How does a small protein grip a surface crowded with arginines? Their charged tips call for carboxylates, while their long stems and the nonpolar residues between them need close-fitting cover. Here that surface belongs to a DUF4440 domain-containing protein from Gemmobacter, and it spans a long loop, a helix and several strands. The binder is a 67-residue minibinder. All structures and binding effects below are computed, not measured.

Target sequence: MRRQAGSCLRTAAHRLRRPCPRPRRRGTSGGMNADSYTRAFATAFSTQDADSLVRLLSDDAEVVTATGQHCDGREAARLAFMAEFEGTFRSARLVSGRAKLRPVGPGAALLSQRYVLAGATGPDGTDLPRCALLLSACIIMRPDGWQALTCHITALT

Starting binder: SELEERVEEVLDVLEAKFGREFFAELDEDGGFYVYVEKDGSDDYYTFFFQPDYDIDDIIFAVKLDLQ

The two are predicted to dock like this:
């Protein structure tokens, strides 16, 4: 029956019932788009991929992790994230919430990204409750993409 | 599609939980944005989710930022 194939191919396929009216904030990301940075961060964290996570840092980045590890440099941060992903964040994920980007010049911005941390576990392997985290970073555009000079991850109460 | 159905399911849950109208846009790379108007303005609170996120995690994220 060609009718069925024709119906599928019409892509009268479901459109969202509630598409967003186009926001008026045209160009808010104007070449300094932090959305890709915060999504890459959340993805790397949620897949426990320390190598991808630290590619978002400059070589000499200063980092404070969610467990309070103060790291001087990308390699110290890599080791700290690896330890977290072998322990309390083994199955953890970040759900993106509100973000704020404040441009400070061409290719430079201050980023505040709120995440929900879910799936963290205590030392005995029990589930910890969800909590809010704030990622606070100074990001710069490099040939390889945005990198943080500073990256602080703080639990909110 | 399955993605569109999941997104509409998320919006239905959020509208029921918060009593407000929510909107969404699909992202070309596989996730989706969710929007809700800020009270008394032309601006929106904006969220970005993956379709496989647990609905309770999504609710928590929205609650945190709306309240």
């Amino acid at each position: 029956m060609r009718r069925q194939a024709g119906s599928c191919l019409r892509t009268a396929a479901h459109r969202l019932r509630r598409p967003c009216p186009r926001p008026r904030r045209r160009g808010t990301s104007g070449g300094m788009n932090a959305d890709s940075y915060t999504r890459a961060f959340a993805t790397a964290f949620s897949t426990q991929d320390a190598d991808s996570l630290v590619r978002l840092l400059s070589d000499d980045a200063e980092v404070v992790t969610a467990t309070g590890q103060h790291c001087d440099g990308r390699e110290a941060a890599r080791l700290a994230f690896m330890a977290e992903f072998e322990g309390t964040f083994r199955s953890a994920r970040l759900v993106s919430g509100r973000a704020k980007l404040r441009p400070v010049g061409p290719g430079a911005a201050l980023l505040s990204q709120r995440y929900v941390l879910a799936g963290a576990t205590g030392p005995d392997g029990t589930d910890l409750p969800r909590c809010a985290l704030l990622l606070s970073a100074c990001i710069i555009m490099r040939p390889d993409g945005w990198q943080a000079l500073t990256c602080h991850i703080t639990a909110l109460t | 599609s399955e993605l569109e159905e999941r997104v509409e399911e998320v919006l239905d849950v959020l509208e029921a939980k918060f009593g407000r109208e929510f909107f969404a846009e699909l992202d070309e790379d596989g996730g989706f944005y969710v929007y809700v108007e800020k009270d008394g303005s032309d601006d929106y609170y904006t969220f970005f989710f993956q379709p496989d996120y647990d609905i309770d995690d999504i609710i928590f994220a929205v609650k945190l930022d709306l309240q």

Trial 1 makes F48L in the binder's third strand and is predicted to boost binding. Phe48 lies against target Arg39, whereas leucine rests on target Asp35. The pose shifts and binder Tyr33 hydrogen-bonds to Asp35, so the smaller side chain may let the binder settle better against this helix. The substitution stays.

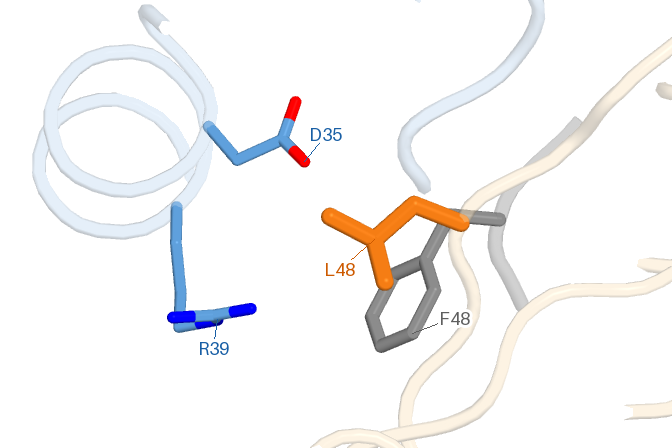
F48L beside target Asp35 and Arg39, with the old side chain gray, the new one orange and target residues blue. Throughout, dashed lines are the polar contacts of just the one model drawn; the text goes by what most predictions agree on, which may be fewer bonds.

Trial 2 combines D27E, Y53F and F60N, and ranks far worse than the running best. Originally, Asp27 pairs with target Arg39, Tyr53 hydrogen-bonds to target Ser96, and Phe60 covers target Val116, Arg130 and Cys131. The variant has no reliable pose, so the cause cannot be traced.

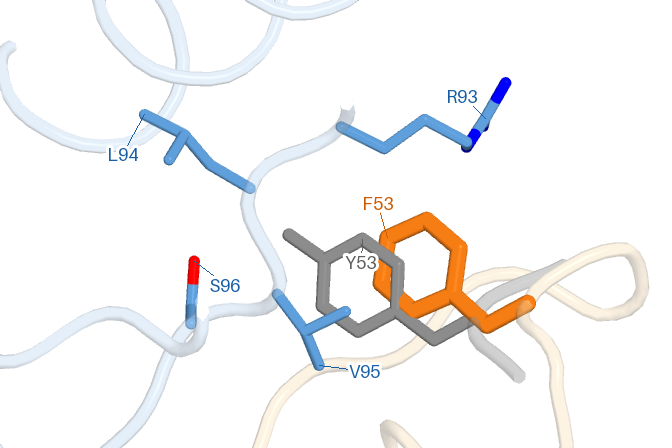
Y53F with target Arg93, Leu94, Val95 and Ser96.

Trial 3, L48F with L64I, is inferior by the score. Phenylalanine returns to target Arg39, while residue 64, in the second helix, moves from target Arg114 to Ala132. Undoing the earlier gain is the likely cost, though isoleucine may contribute.

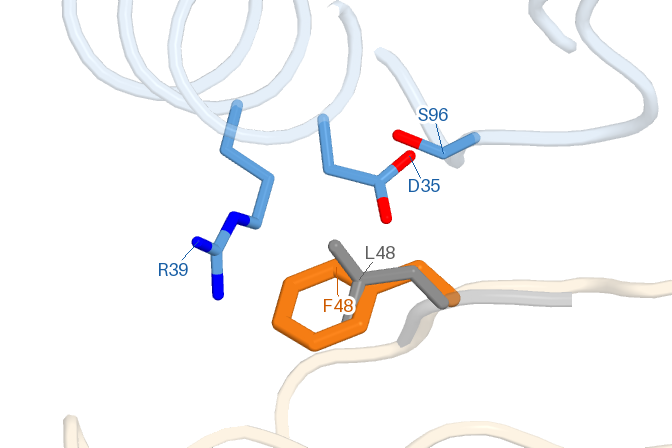
L48F with target Asp35, Arg39 and Ser96.

In trial 4, E5D in the first helix is predicted to be tolerated, without gain. Neither acid touches the target consistently, and the running best stands.

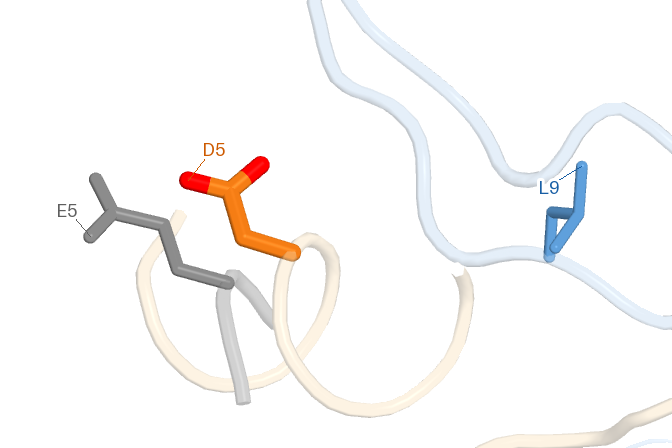
E5D with target Leu9.

Trial 5 pairs E28D with F47Y, and computed binding goes up. Loop residue 28 has no lasting target contact either way, and both rings at strand position 47 lie over target Gly97. The contacts do not explain the gain, but both substitutions carry forward.

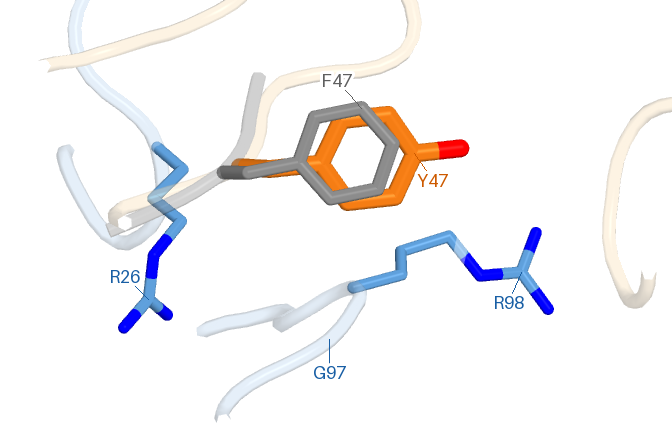
F47Y with target Arg26, Gly97 and Arg98.

Trial 6 applies Y47F, L48F and Y53D, and ranks worse. Residues 47 and 53 stay on target Gly97 and Val95, but residue 48 trades target Arg26 and Asp35 for Arg39. The pose shifts, breaking salt bridges to target Arg17 and bringing binder Lys38 near the like-charged target Arg98.

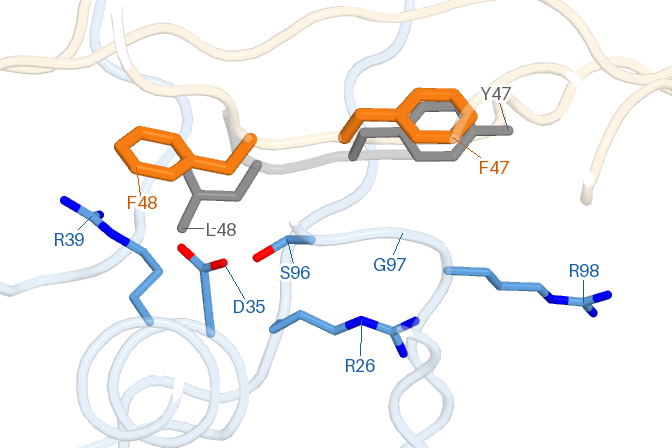
L48F and Y47F with target Arg26, Asp35, Arg39 and Gly97.

Trial 7 takes Y53D alone, which is predicted to be advantageous and is kept. This loop residue touches target Val95 before and after, so the ring appears dispensable. Extra negative charge may suit the arginine-rich surface, although no new salt bridge appears. The previous loss therefore probably comes from the two reversions.

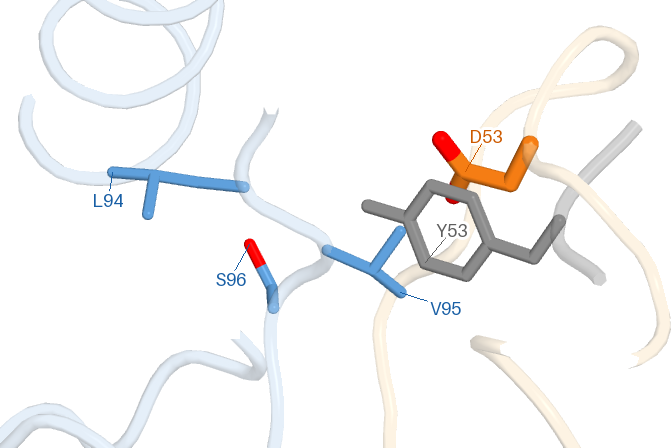
Y53D with target Leu94, Val95 and Ser96.

With E5L, D56E and L64M in trial 8, computed binding holds level. Among these helix positions, 5 stays clear of the target, 56 only grazes target Arg130, and 64 exchanges target Arg114 for Ala132. None is adopted.

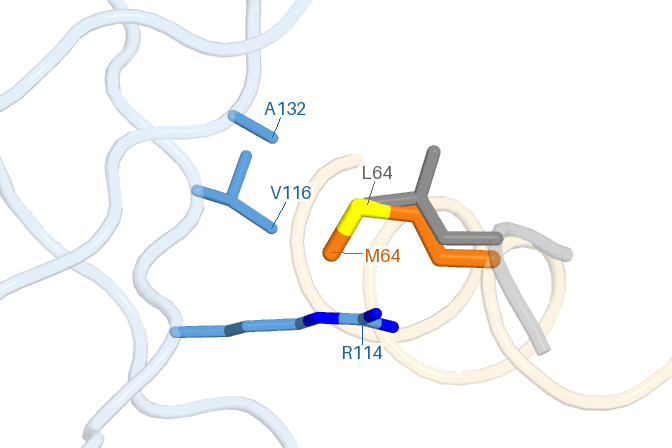
L64M with target Arg114, Val116 and Ala132.

Trial 9, comprising E8D, F23M and D54L, ranks about the same. Residue 8 only brushes the target's long loop, residue 23 slides from target Arg18 and Cys20 to Arg17 and Pro19, and Leu54 settles on target Arg93. The shifted pose seems to swap contacts for comparable ones, and the running best is unchanged.

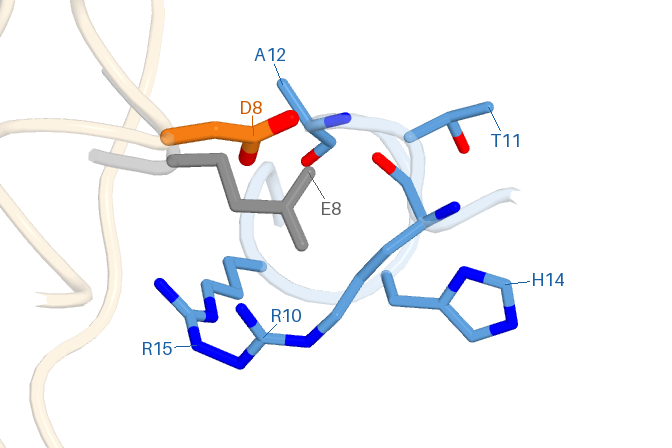
E8D with target Arg10, Thr11, Ala12 and Arg15.

Trial 10 brings together Y47F, L48F and Q50E, and computed binding goes down sharply. Residue 47 loses its hold on target Gly97, and residue 48 again leaves target Asp35 for Arg39. Glu50 forms a salt bridge with that arginine, but binder Asp29 loses its own. The phenylalanine may crowd a spot better left to acids.

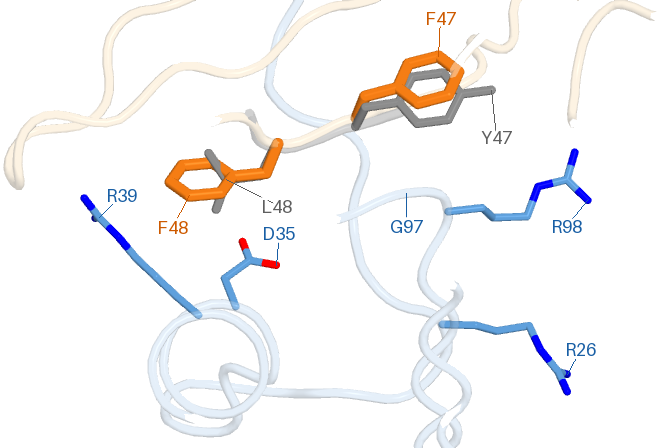
L48F and Y47F with target Asp35, Arg39 and Gly97.

Trial 11 introduces D29E, Y35Q and Q50E, and is superior by the score. Glu29 keeps the salt bridge to target Arg39 and adds a backbone hydrogen bond, while Glu50 turns simple packing there into another ion pair. In the second strand, Tyr35 rests on target Cys20; glutamine also reaches Pro21 and Arg22 and hydrogen-bonds to the backbone of Arg22 and Pro23. An amide suits a loop with exposed peptide groups, but the credit cannot be divided. All three are kept.

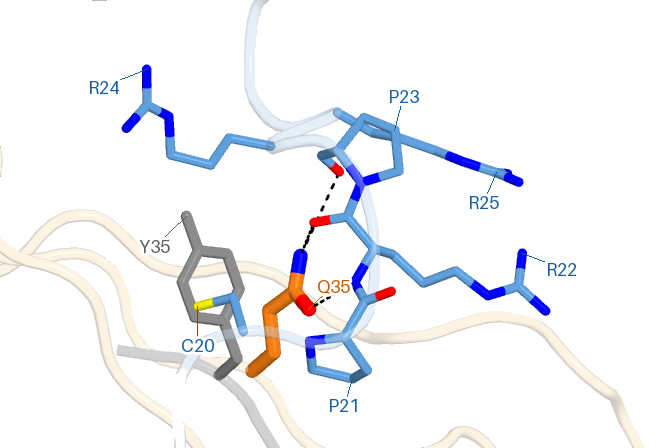
Y35Q with target Cys20, Pro21, Arg22 and Pro23.

In trial 12, A24E, T46D and D53F together are predicted to diminish binding. Strand residue 24 loses its backbone hydrogen bond with target Arg18, residue 46 leaves target Arg26 to pair with Arg24, and residue 53 stays on target Val95. The pose shifts and the first helix sheds contacts, perhaps outweighing the new salt bridge.

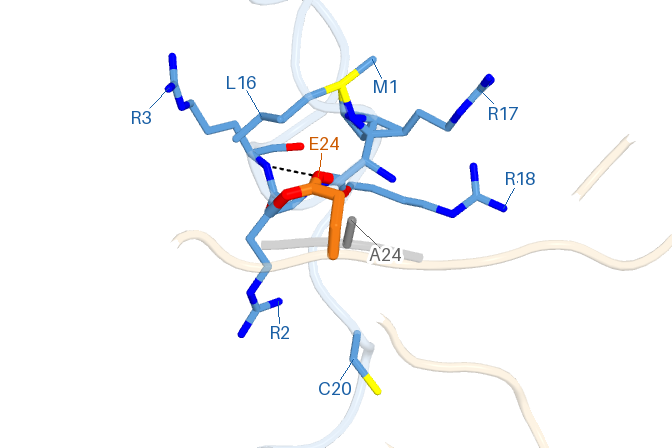
A24E with target Leu16, Arg17, Arg18 and Cys20.

Trial 13 tries A24Y, D42N and D56E, with essentially no change in rank. Tyr24 preserves the backbone bond to target Arg18, packs against it and hydrogen-bonds to the backbone of target Arg15, while residues 42 and 56 behave as before. Lost packing between the first helix and target Leu16 may cancel the gains, and nothing is retained.

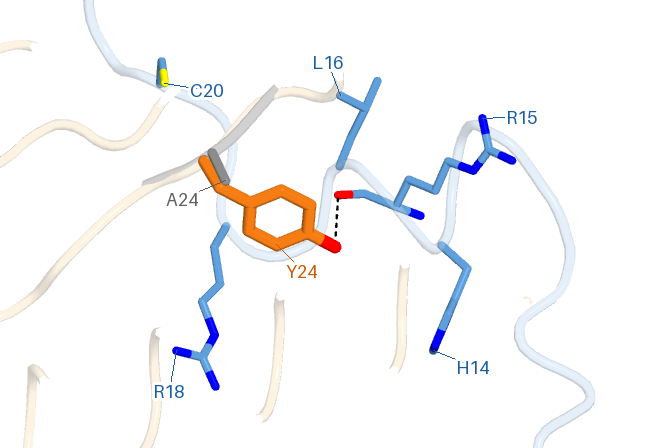
A24Y with target Arg15, Leu16 and Arg18.

The combination of E25R, D54A and A61M in trial 14 is predicted to be damaging. Met61 reaches target Gly97, Arg114, Tyr115 and Val116, covering more than alanine does. However, residue 25 gives up its packing on target Pro19 and Cys20, and residue 54 loses a faint touch on target Arg93. Removing acids and adding arginine plausibly works against so positive a surface.

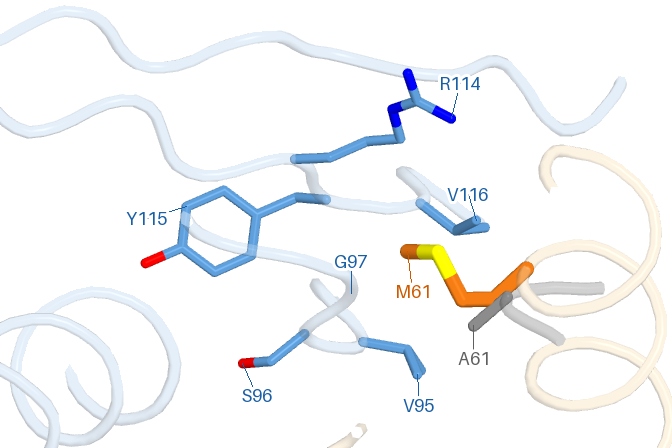
A61M with target Gly97, Arg114, Tyr115 and Val116.

Trial 15, E29D with L48E, ranks worse. Residue 29 keeps its bonds to target Arg39. Leu48 nestles among target Arg26, Asp35 and Arg39, whereas glutamate loses that packing and puts its charge near Asp35. Repulsion is a likely cause, a reminder that local charge matters even on a basic target.

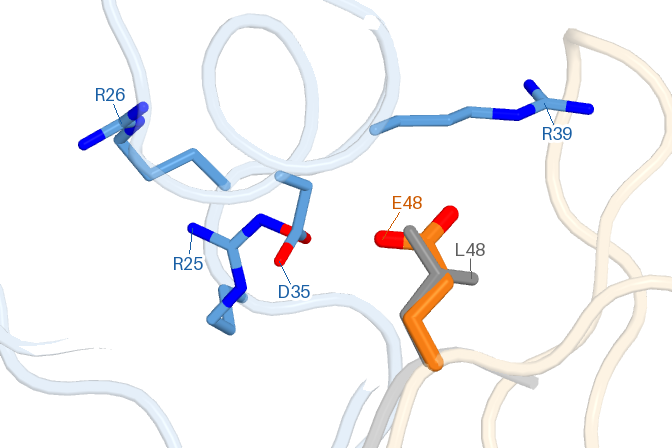
L48E with target Arg26, Asp35 and Arg39.

In trial 16, F60L in the second helix is predicted to be tolerated but is not adopted. Leucine still covers target Val116 and Arg130 and misses only Cys131, suggesting that aromaticity is optional here.

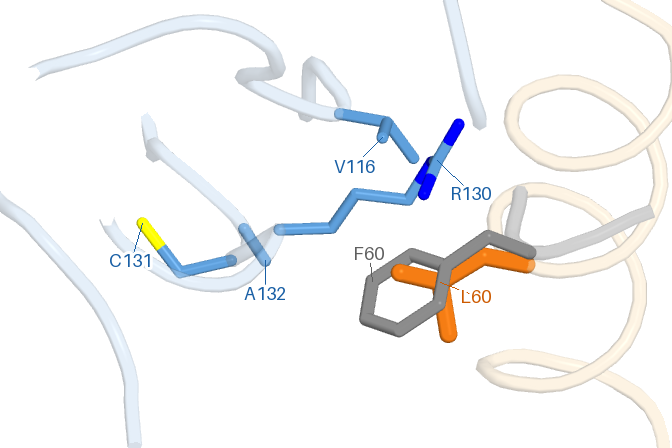
F60L with target Val116, Arg130 and Cys131.

Trial 17 joins E15L to Y47V, and computed binding goes down. Leucine cannot maintain the salt bridge from Glu15 to target Arg18, while valine still touches target Gly97. The pose shifts and binder Glu8 releases target Arg17. Either the missing charge or the missing ring could be responsible.

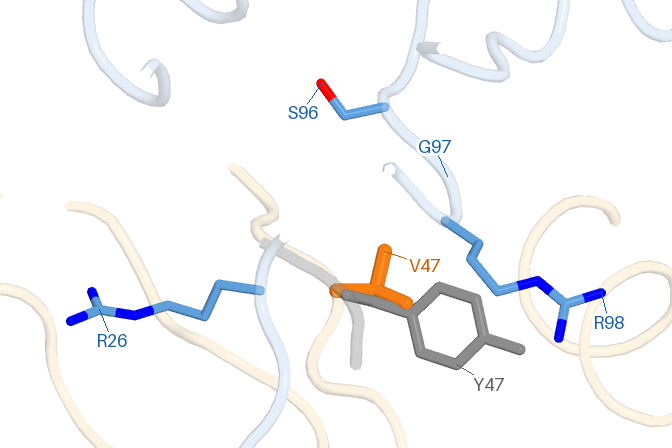
Y47V with target Arg26, Gly97 and Arg98.

Trial 18 makes L26I and D65Q, and is far inferior by the score. Strand residue 26 stays on target Leu16. In the second helix, Gln65 still touches target Arg98 but cannot form the salt bridges that Asp65 makes with Arg98 and Arg114. That is the likeliest cause, although neither substitution is tested alone.

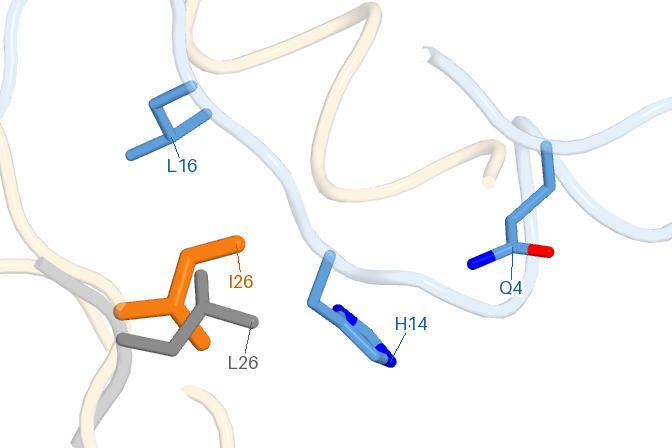
L26I with target Gln4, His14 and Leu16.

Trial 19, F60Y with L64Q, leaves computed binding about the same. Tyrosine covers target Val116, Arg130 and Cys131 as phenylalanine does, and residue 64 merely skims target Arg114 and Ala132 either way. Both positions seem to accept added polarity, and the running best stands.

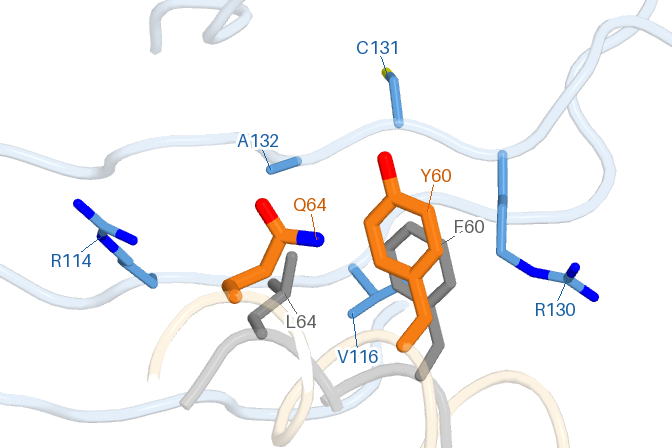
F60Y and L64Q with target Arg114, Val116, Arg130 and Ala132.

The overall best is the design from trial 11, carrying E28D, D29E, Y35Q, F47Y, F48L, Q50E and Y53D. It ranks far better than the start, and its interface is predicted with confidence.

Final binder: SELEERVEEVLDVLEAKFGREFFAELDDEGGFYVQVEKDGSDDYYTYLFEPDDDIDDIIFAVKLDLQ

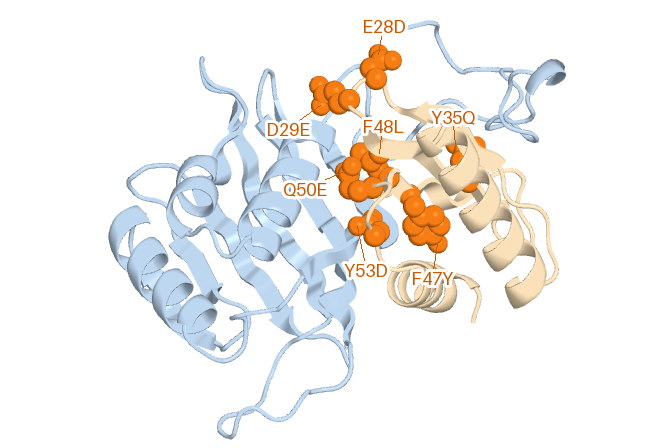
The final complex, with the target pale blue, the binder pale orange and side chains that differ from the start as orange spheres.

For this target, the predictions favor acids placed directly against arginines: binder Asp27, Glu29 and Glu50 at target Arg39, Asp57 at target Arg93 and Arg130, and Asp65 at target Arg98 and Arg114. Along the target's long loop, binder Glu8, Glu15 and Glu21 meet Arg17 and Arg18, Leu26 and Phe23 supply nonpolar cover, and Gln35 and the backbone of Ala24 supply hydrogen bonds.

Elsewhere on the binder, they favor leucine at 48, aspartate over tyrosine at 53 and, less certainly, tyrosine at 47. Position 60 accepts phenylalanine, leucine or tyrosine over target Val116, while 5, 56 and 64 appear permissive. The modelled results argue against phenylalanine or an acid at 48, a neutral residue at 65 and arginine at 25, though most of those warnings come from combined substitutions.